The target is a thioredoxin-disulfide reductase from Pseudomonadota, possibly a single domain of it: MSAREFTVLSREWCHLCHDLVAALAPLAEELGWSYRVVDVDQDPALEARWDELVPVLLHGETELCHYHLDEAAVRAHCGRVGNTL

The starting design is a 79-residue minibinder: SRERWLALLEDLLYFMEKLPSMSPAQRHKGAKNLARRMRKRASTDRQRELVDRLERMLEEGKEPVEEVRQIFREFIAAA

Backbone model:
Amino acid sequence: MSAREFTVLSREWCHLCHDLVAALAPLAEELGWSYRVVDVDQDPALEARWDELVPVLLHGETELCHYHLDEAAVRAHCGRVGNTL
Amino acid sequence: SRERWLALLEDLLYFMEKLPSMSPAQRHKGAKNLARRMRKRASTDRQRELVDRLERMLEEGKEPVEEVRQIFREFIAAA
Repeated sequence: MSAREFTVLSREWCHLCHDLVAALAPLAEELGWSYRVVDVDQDPALEARWDELVPVLLHGETELCHYHLDEAAVRAHCGRVGNTL
Repeated sequence: SRERWLALLEDLLYFMEKLPSMSPAQRHKGAKNLARRMRKRASTDRQRELVDRLERMLEEGKEPVEEVRQIFREFIAAA
């Protein structure tokens, strides 16, 4: 797993998922981070754990926010990662 | 809680907005997905009946958005 890669837990027919990714893309570019989008409905373990919270923004196993992008929380997290790497 | 329900309603409405551009296979898949998500939250027989009705409406795509909204409201109230 890349040290500077977000995971977006998403699904089909999800308006908030589209909004979160649209907001994340320019922020990730600014921060020099990448992201990948994962469909929770294709992974029973992810679905069981995250279903009602989708969309979820993760880094590794750490949840940064869900439903709506929390830019401040993301910037704070990414700043901590930079300091410890 | 209420934000969680509003998020699900938004997904239903988004699906309804995109229906004209969907193939029959896409409608079937999306209707099943949305109904499954609602069915996981159903605790009463009335709620399960409402989900079954909603699934058919989503797959057929012939009902106005107001009917989908009304069924969703009844689903929440029937808990």

The site on the target includes a stretch from R11 to L16, the loop residue Y67, and the acidic residues D41, E47, D51 and E52. The binder meets it mainly through helices 1 and 2. Every structure and binding effect described here is a computational prediction, not a measurement.

Our first step is R41Q, in the binder's helix 2, where the arginine forms a salt bridge with target E52. Does this push affinity up or down?

Prediction: Neither direction, it seems. The glutamine only grazes E52, but binder R4 gains hydrogen bonds to target Y67 and the E52 backbone, and binder R37 gains one to the target's W13 backbone. These may compensate. We keep the starting design.

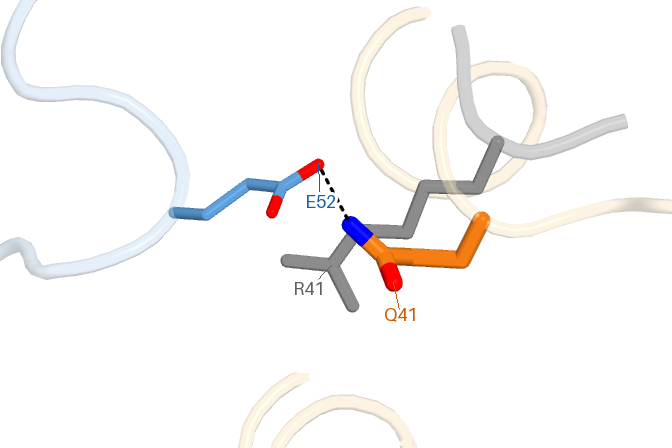
R41Q beside target E52, with the old side chain gray, the new one orange and the target residue blue. Throughout, dashed lines are the polar contacts of just the one model drawn; the text follows the consensus of the predictions, so the two can differ.

Binder K40, also in helix 2, forms salt bridges with target E47 and D51. Does the K40Y variant bind more tightly than the best design so far?

Prediction: No; modelled binding is weaker. No reliable pose emerges, plausibly because a neutral ring cannot replace a positive charge among acids.

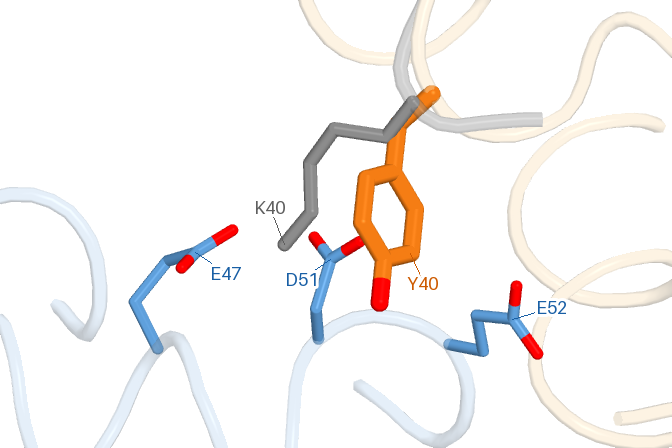
K40Y laid onto the earlier design's pose, near target E47, D51 and E52.

In helix 2, binder N33 hydrogen-bonds to target D41. Is binding preserved, improved or reduced following N33H?

Prediction: Preserved. Histidine gives up the hydrogen bond and rests against target W13 and D41, apparently an even trade. The swap is not kept.

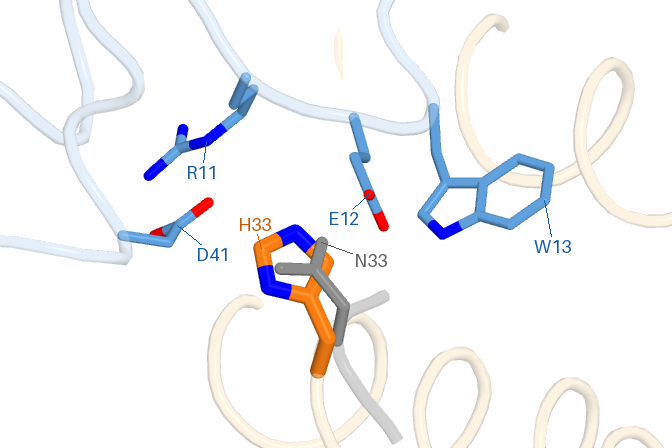
N33H with target R11, E12, W13 and D41.

Binder A7, in helix 1, just brushes target L16. What is your best estimate: does A7L strengthen, weaken or preserve binding?

Prediction: Preserves it, by this estimate. Leucine reaches target L16 and Y67, and binder R41 gains a salt bridge to target D51, but binder E3 stops packing against Y67. Gains and losses may cancel, and alanine stays.

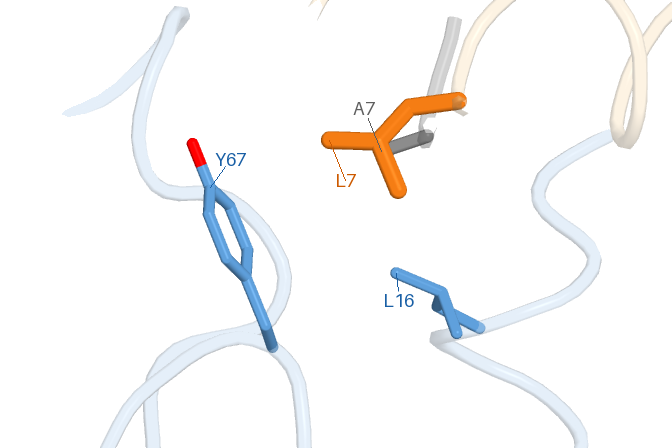
A7L with target L16 and Y67.

Binder E3, in helix 1, lies against target Y67 and hydrogen-bonds to H68. What would you expect E3G to do to binding, if anything?

Prediction: Probably weaken it. The variant cannot be placed with confidence. Glycine has no side chain for those contacts and may also loosen the helix.

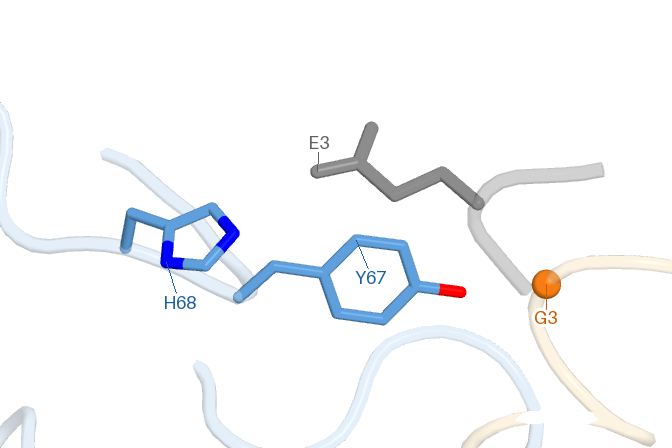
E3G with target Y67 and H68.

Binder R37, in helix 2, presses against target R11 although both are positive. Any binding benefit from reversing the charge with R37E?

Prediction: None; it is a computed liability, with no dependable pose. Glutamate might suit R11, but the target's nearby acids could repel it.

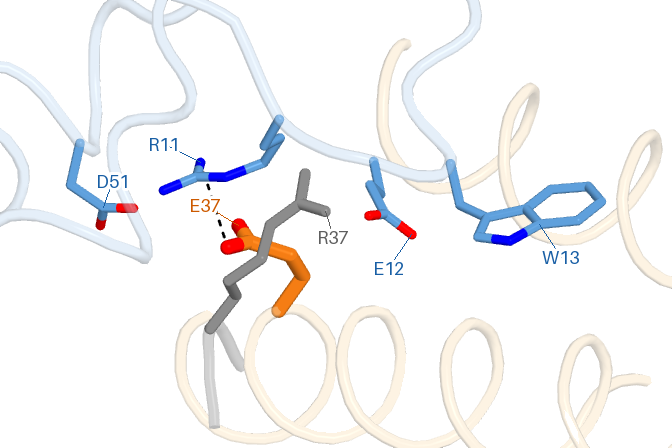
R37E with target R11, E12, W13 and D51.

Binder K18, in helix 1, leans on target W13. In your opinion, does K18R move affinity up or down?

Prediction: Apparently neither. Arginine leans on the same ring, suggesting that either long side chain can serve. We retain lysine.

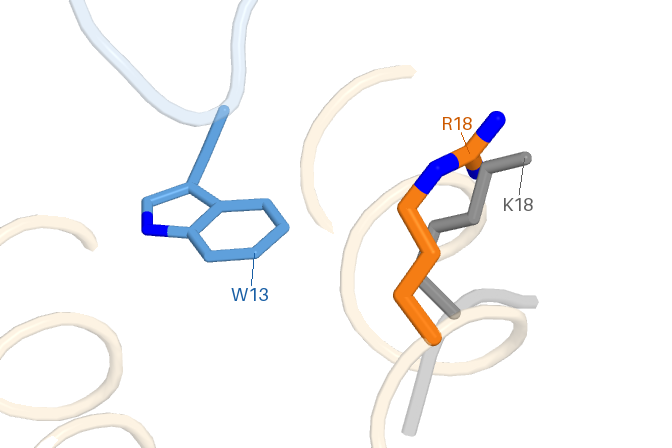
K18R beside target W13.

The swap L34D replaces a leucine in the binder's helix 2 that scarcely reaches target W13. Does this variant bind more tightly?

Prediction: No, weaker binding is expected, and the pose is uncertain. So faint a contact explains little; perhaps leucine supports the binder's own fold, where a charge would be costly to bury.

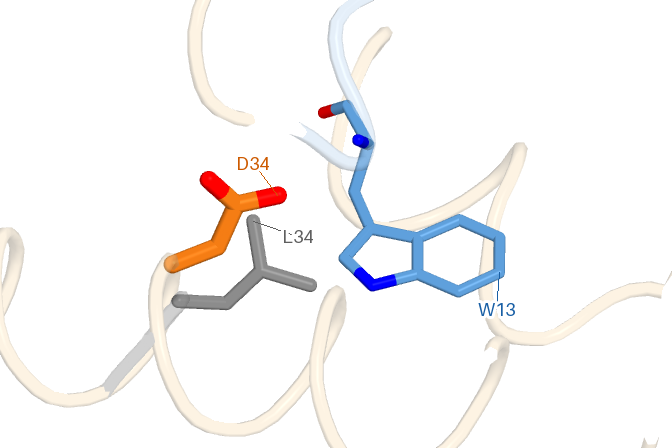
L34D laid onto the earlier design's pose, near target W13.

Binder D11, in helix 1, sits against target W13 and C14 and hydrogen-bonds to the H15 backbone. Does D11V leave binding preserved, improved or reduced?

Prediction: Preserved. Valine only skims W13. Binder E10, Q26 and R36 gain packing against target H15, W13 and E47, respectively, while binder F15, R37 and K40 lose their respective contacts with W13, R11 and E47. The reshuffle seems to balance out, and we do not adopt it.

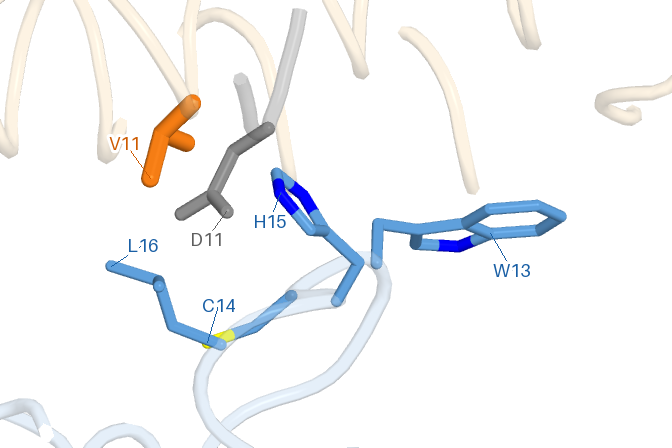
D11V with target W13, C14, H15 and L16.

This step returns to binder R37, which lies against target R11. Would you estimate that R37K, keeping the positive charge, strengthens, weakens or preserves binding?

Prediction: Weakens it greatly, by this estimate, and no trustworthy pose is found. Since glutamate and lysine both fare worse, charge alone is an unlikely explanation. Arginine's reach and flat guanidinium group may be what counts.

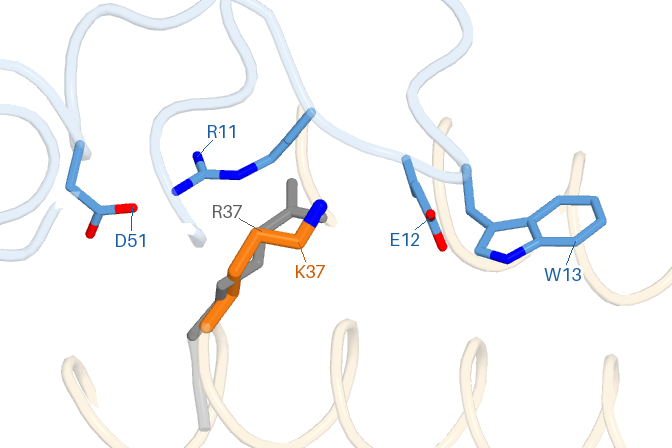
R37K with target R11, E12, W13 and D51.

Binder E10, in helix 1, makes only glancing contact with target H15. What should shortening it by one carbon, with E10D, do to binding?

Prediction: Probably strengthen it. Aspartate hydrogen-bonds to H15 and packs against it, although binder K18 slips off target W13. The shorter side chain likely holds its carboxylate in a better place for the histidine. E10D is carried forward in the new best design so far.

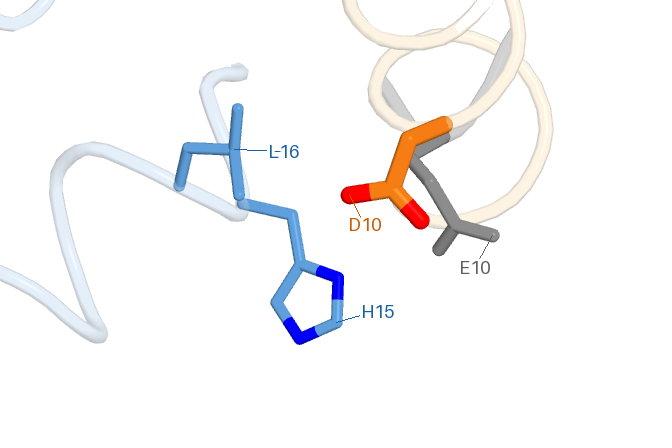
E10D with target H15 and L16.

In this design, binder N33 touches target W13 as well as hydrogen-bonding to D41. Any binding benefit from N33G?

Prediction: None. It is a predicted liability. Glycine keeps no lasting target contact, though binder K18 returns to W13. As histidine was tolerated earlier, this position seems to need a side chain that reaches the target, and glycine may also destabilize helix 2.

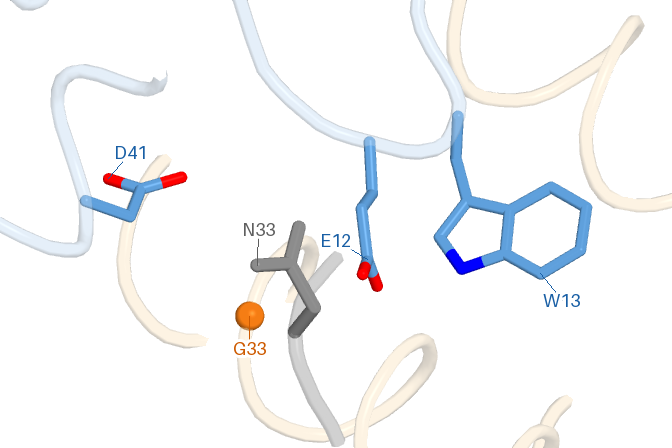
N33G with target E12, W13 and D41.

Binder A31, in helix 2, has no consistent contact with the target. Does A31L push affinity up or down?

Prediction: Up. Leucine makes no consistent contact either. Elsewhere, binder K18 and Q26 settle against target W13, and binder N33 against target D41, while binder D11 loses its hydrogen bond to the target's H15 backbone and binder K40 its bridge to target E47. The benefit is presumably indirect, perhaps through better packing within the binder. A31L joins E10D.

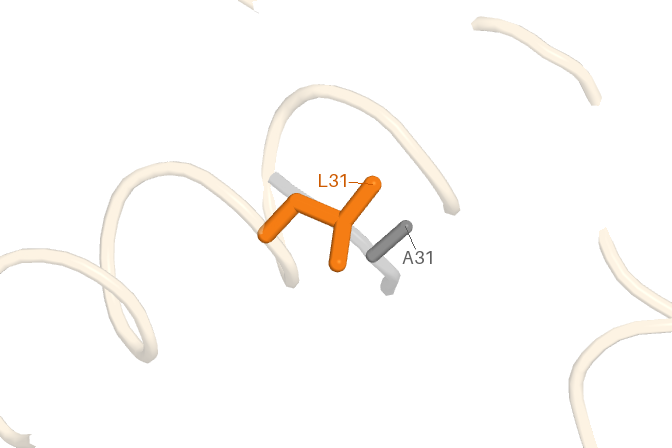
A31L, with no target residue close enough to be drawn.

Binder R41 still forms its salt bridge with target E52. Does the R41H variant bind more tightly than the best design so far?

Prediction: No; computed binding is weaker. Histidine hardly reaches E52, and is probably too short and too rarely charged to replace arginine.

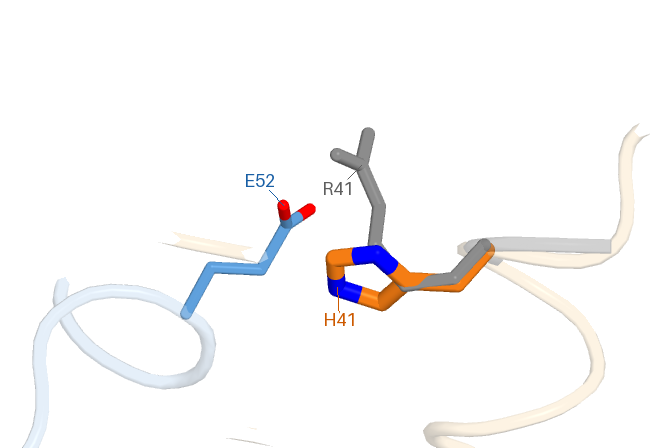
R41H beside target E52.

Binder D11 now only brushes target R11, W13, C14 and H15. Is binding preserved, improved or reduced following D11A?

Prediction: Improved. Alanine has no persistent target contact, and binder N33 loses its packing against target D41, so contacts do not explain the gain. Alanine favors helices and may spare the cost of stripping water from a poorly paired charge. Valine removed that charge without benefit, but it suits helices less and was tried while D11 still had its hydrogen bond. We keep D11A.

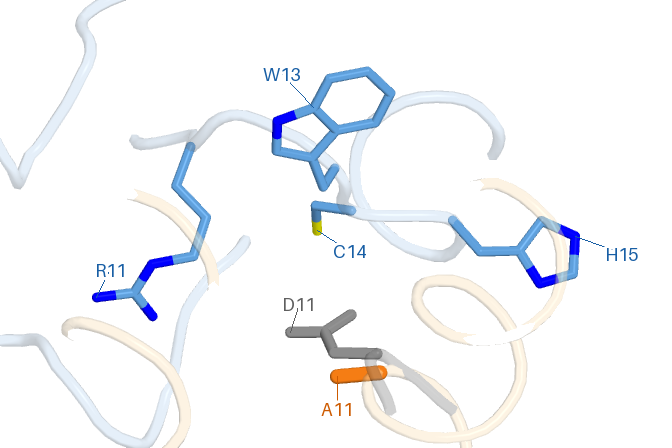
D11A with target R11, W13, C14 and H15.

Now take R41Q on the design carrying E10D, A31L and D11A, where binder R41 still pairs with target E52. What would you expect it to do to binding here?

Prediction: Probably weaken it. A hydrogen bond to E52 replaces the salt bridge, and binder R37 loses its packing against target R11. The extra hydrogen bonds gained when this swap was made on the starting design are not gained here, which may explain the difference.

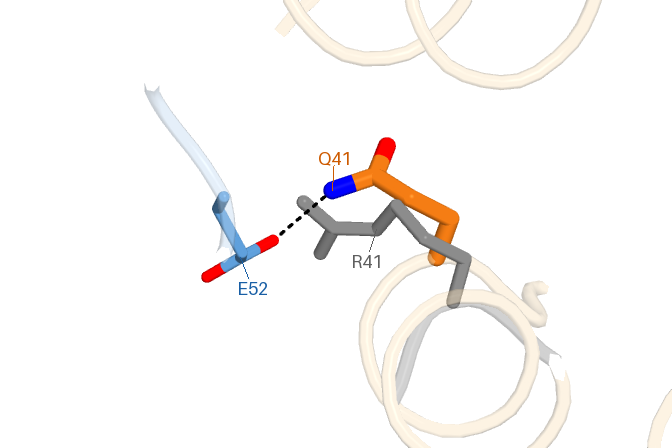
R41Q beside target E52.

The best design overall carries E10D, D11A and A31L. It is predicted to bind far better than the start, with a confidently modelled interface: SRERWLALLDALLYFMEKLPSMSPAQRHKGLKNLARRMRKRASTDRQRELVDRLERMLEEGKEPVEEVRQIFREFIAAA

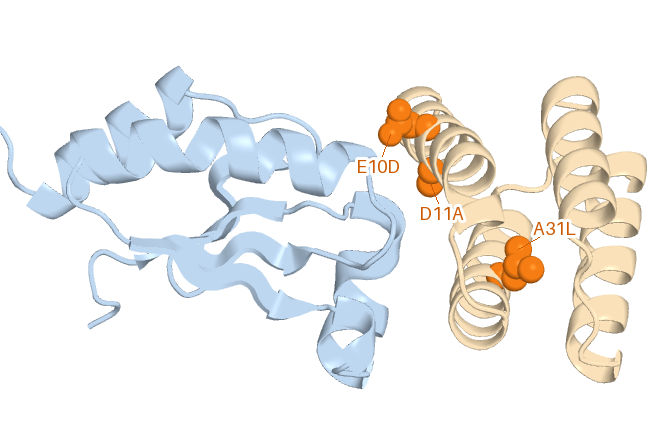
The final complex, target pale blue and binder pale orange, with side chains that differ from the start as orange spheres.

What, then, does this target want? The predictions favor surrounding target W13 with aromatic and long side chains, here binder Y14, F15, K18, M22 and Q26, and meeting target H15 with aspartate at binder position 10. They favor positive residues opposite the acids: binder R4 and R41 pair with target E52, binder K40 with target D51, and binder R36 with target D41, E47 and D51.

They also favor keeping binder R37 against target R11, binder E3 against target Y67, and asparagine or histidine at binder position 33 beside target D41. Leucine at binder position 31 and alanine at 11 are preferred, though neither holds on to the target directly.

On the binder, the predictions argue against glycine at 3 or 33, aspartate at 34, tyrosine at 40, giving up the salt bridge at 41 in the improved designs, and replacing R37 with glutamate or, above all, with the seemingly similar lysine.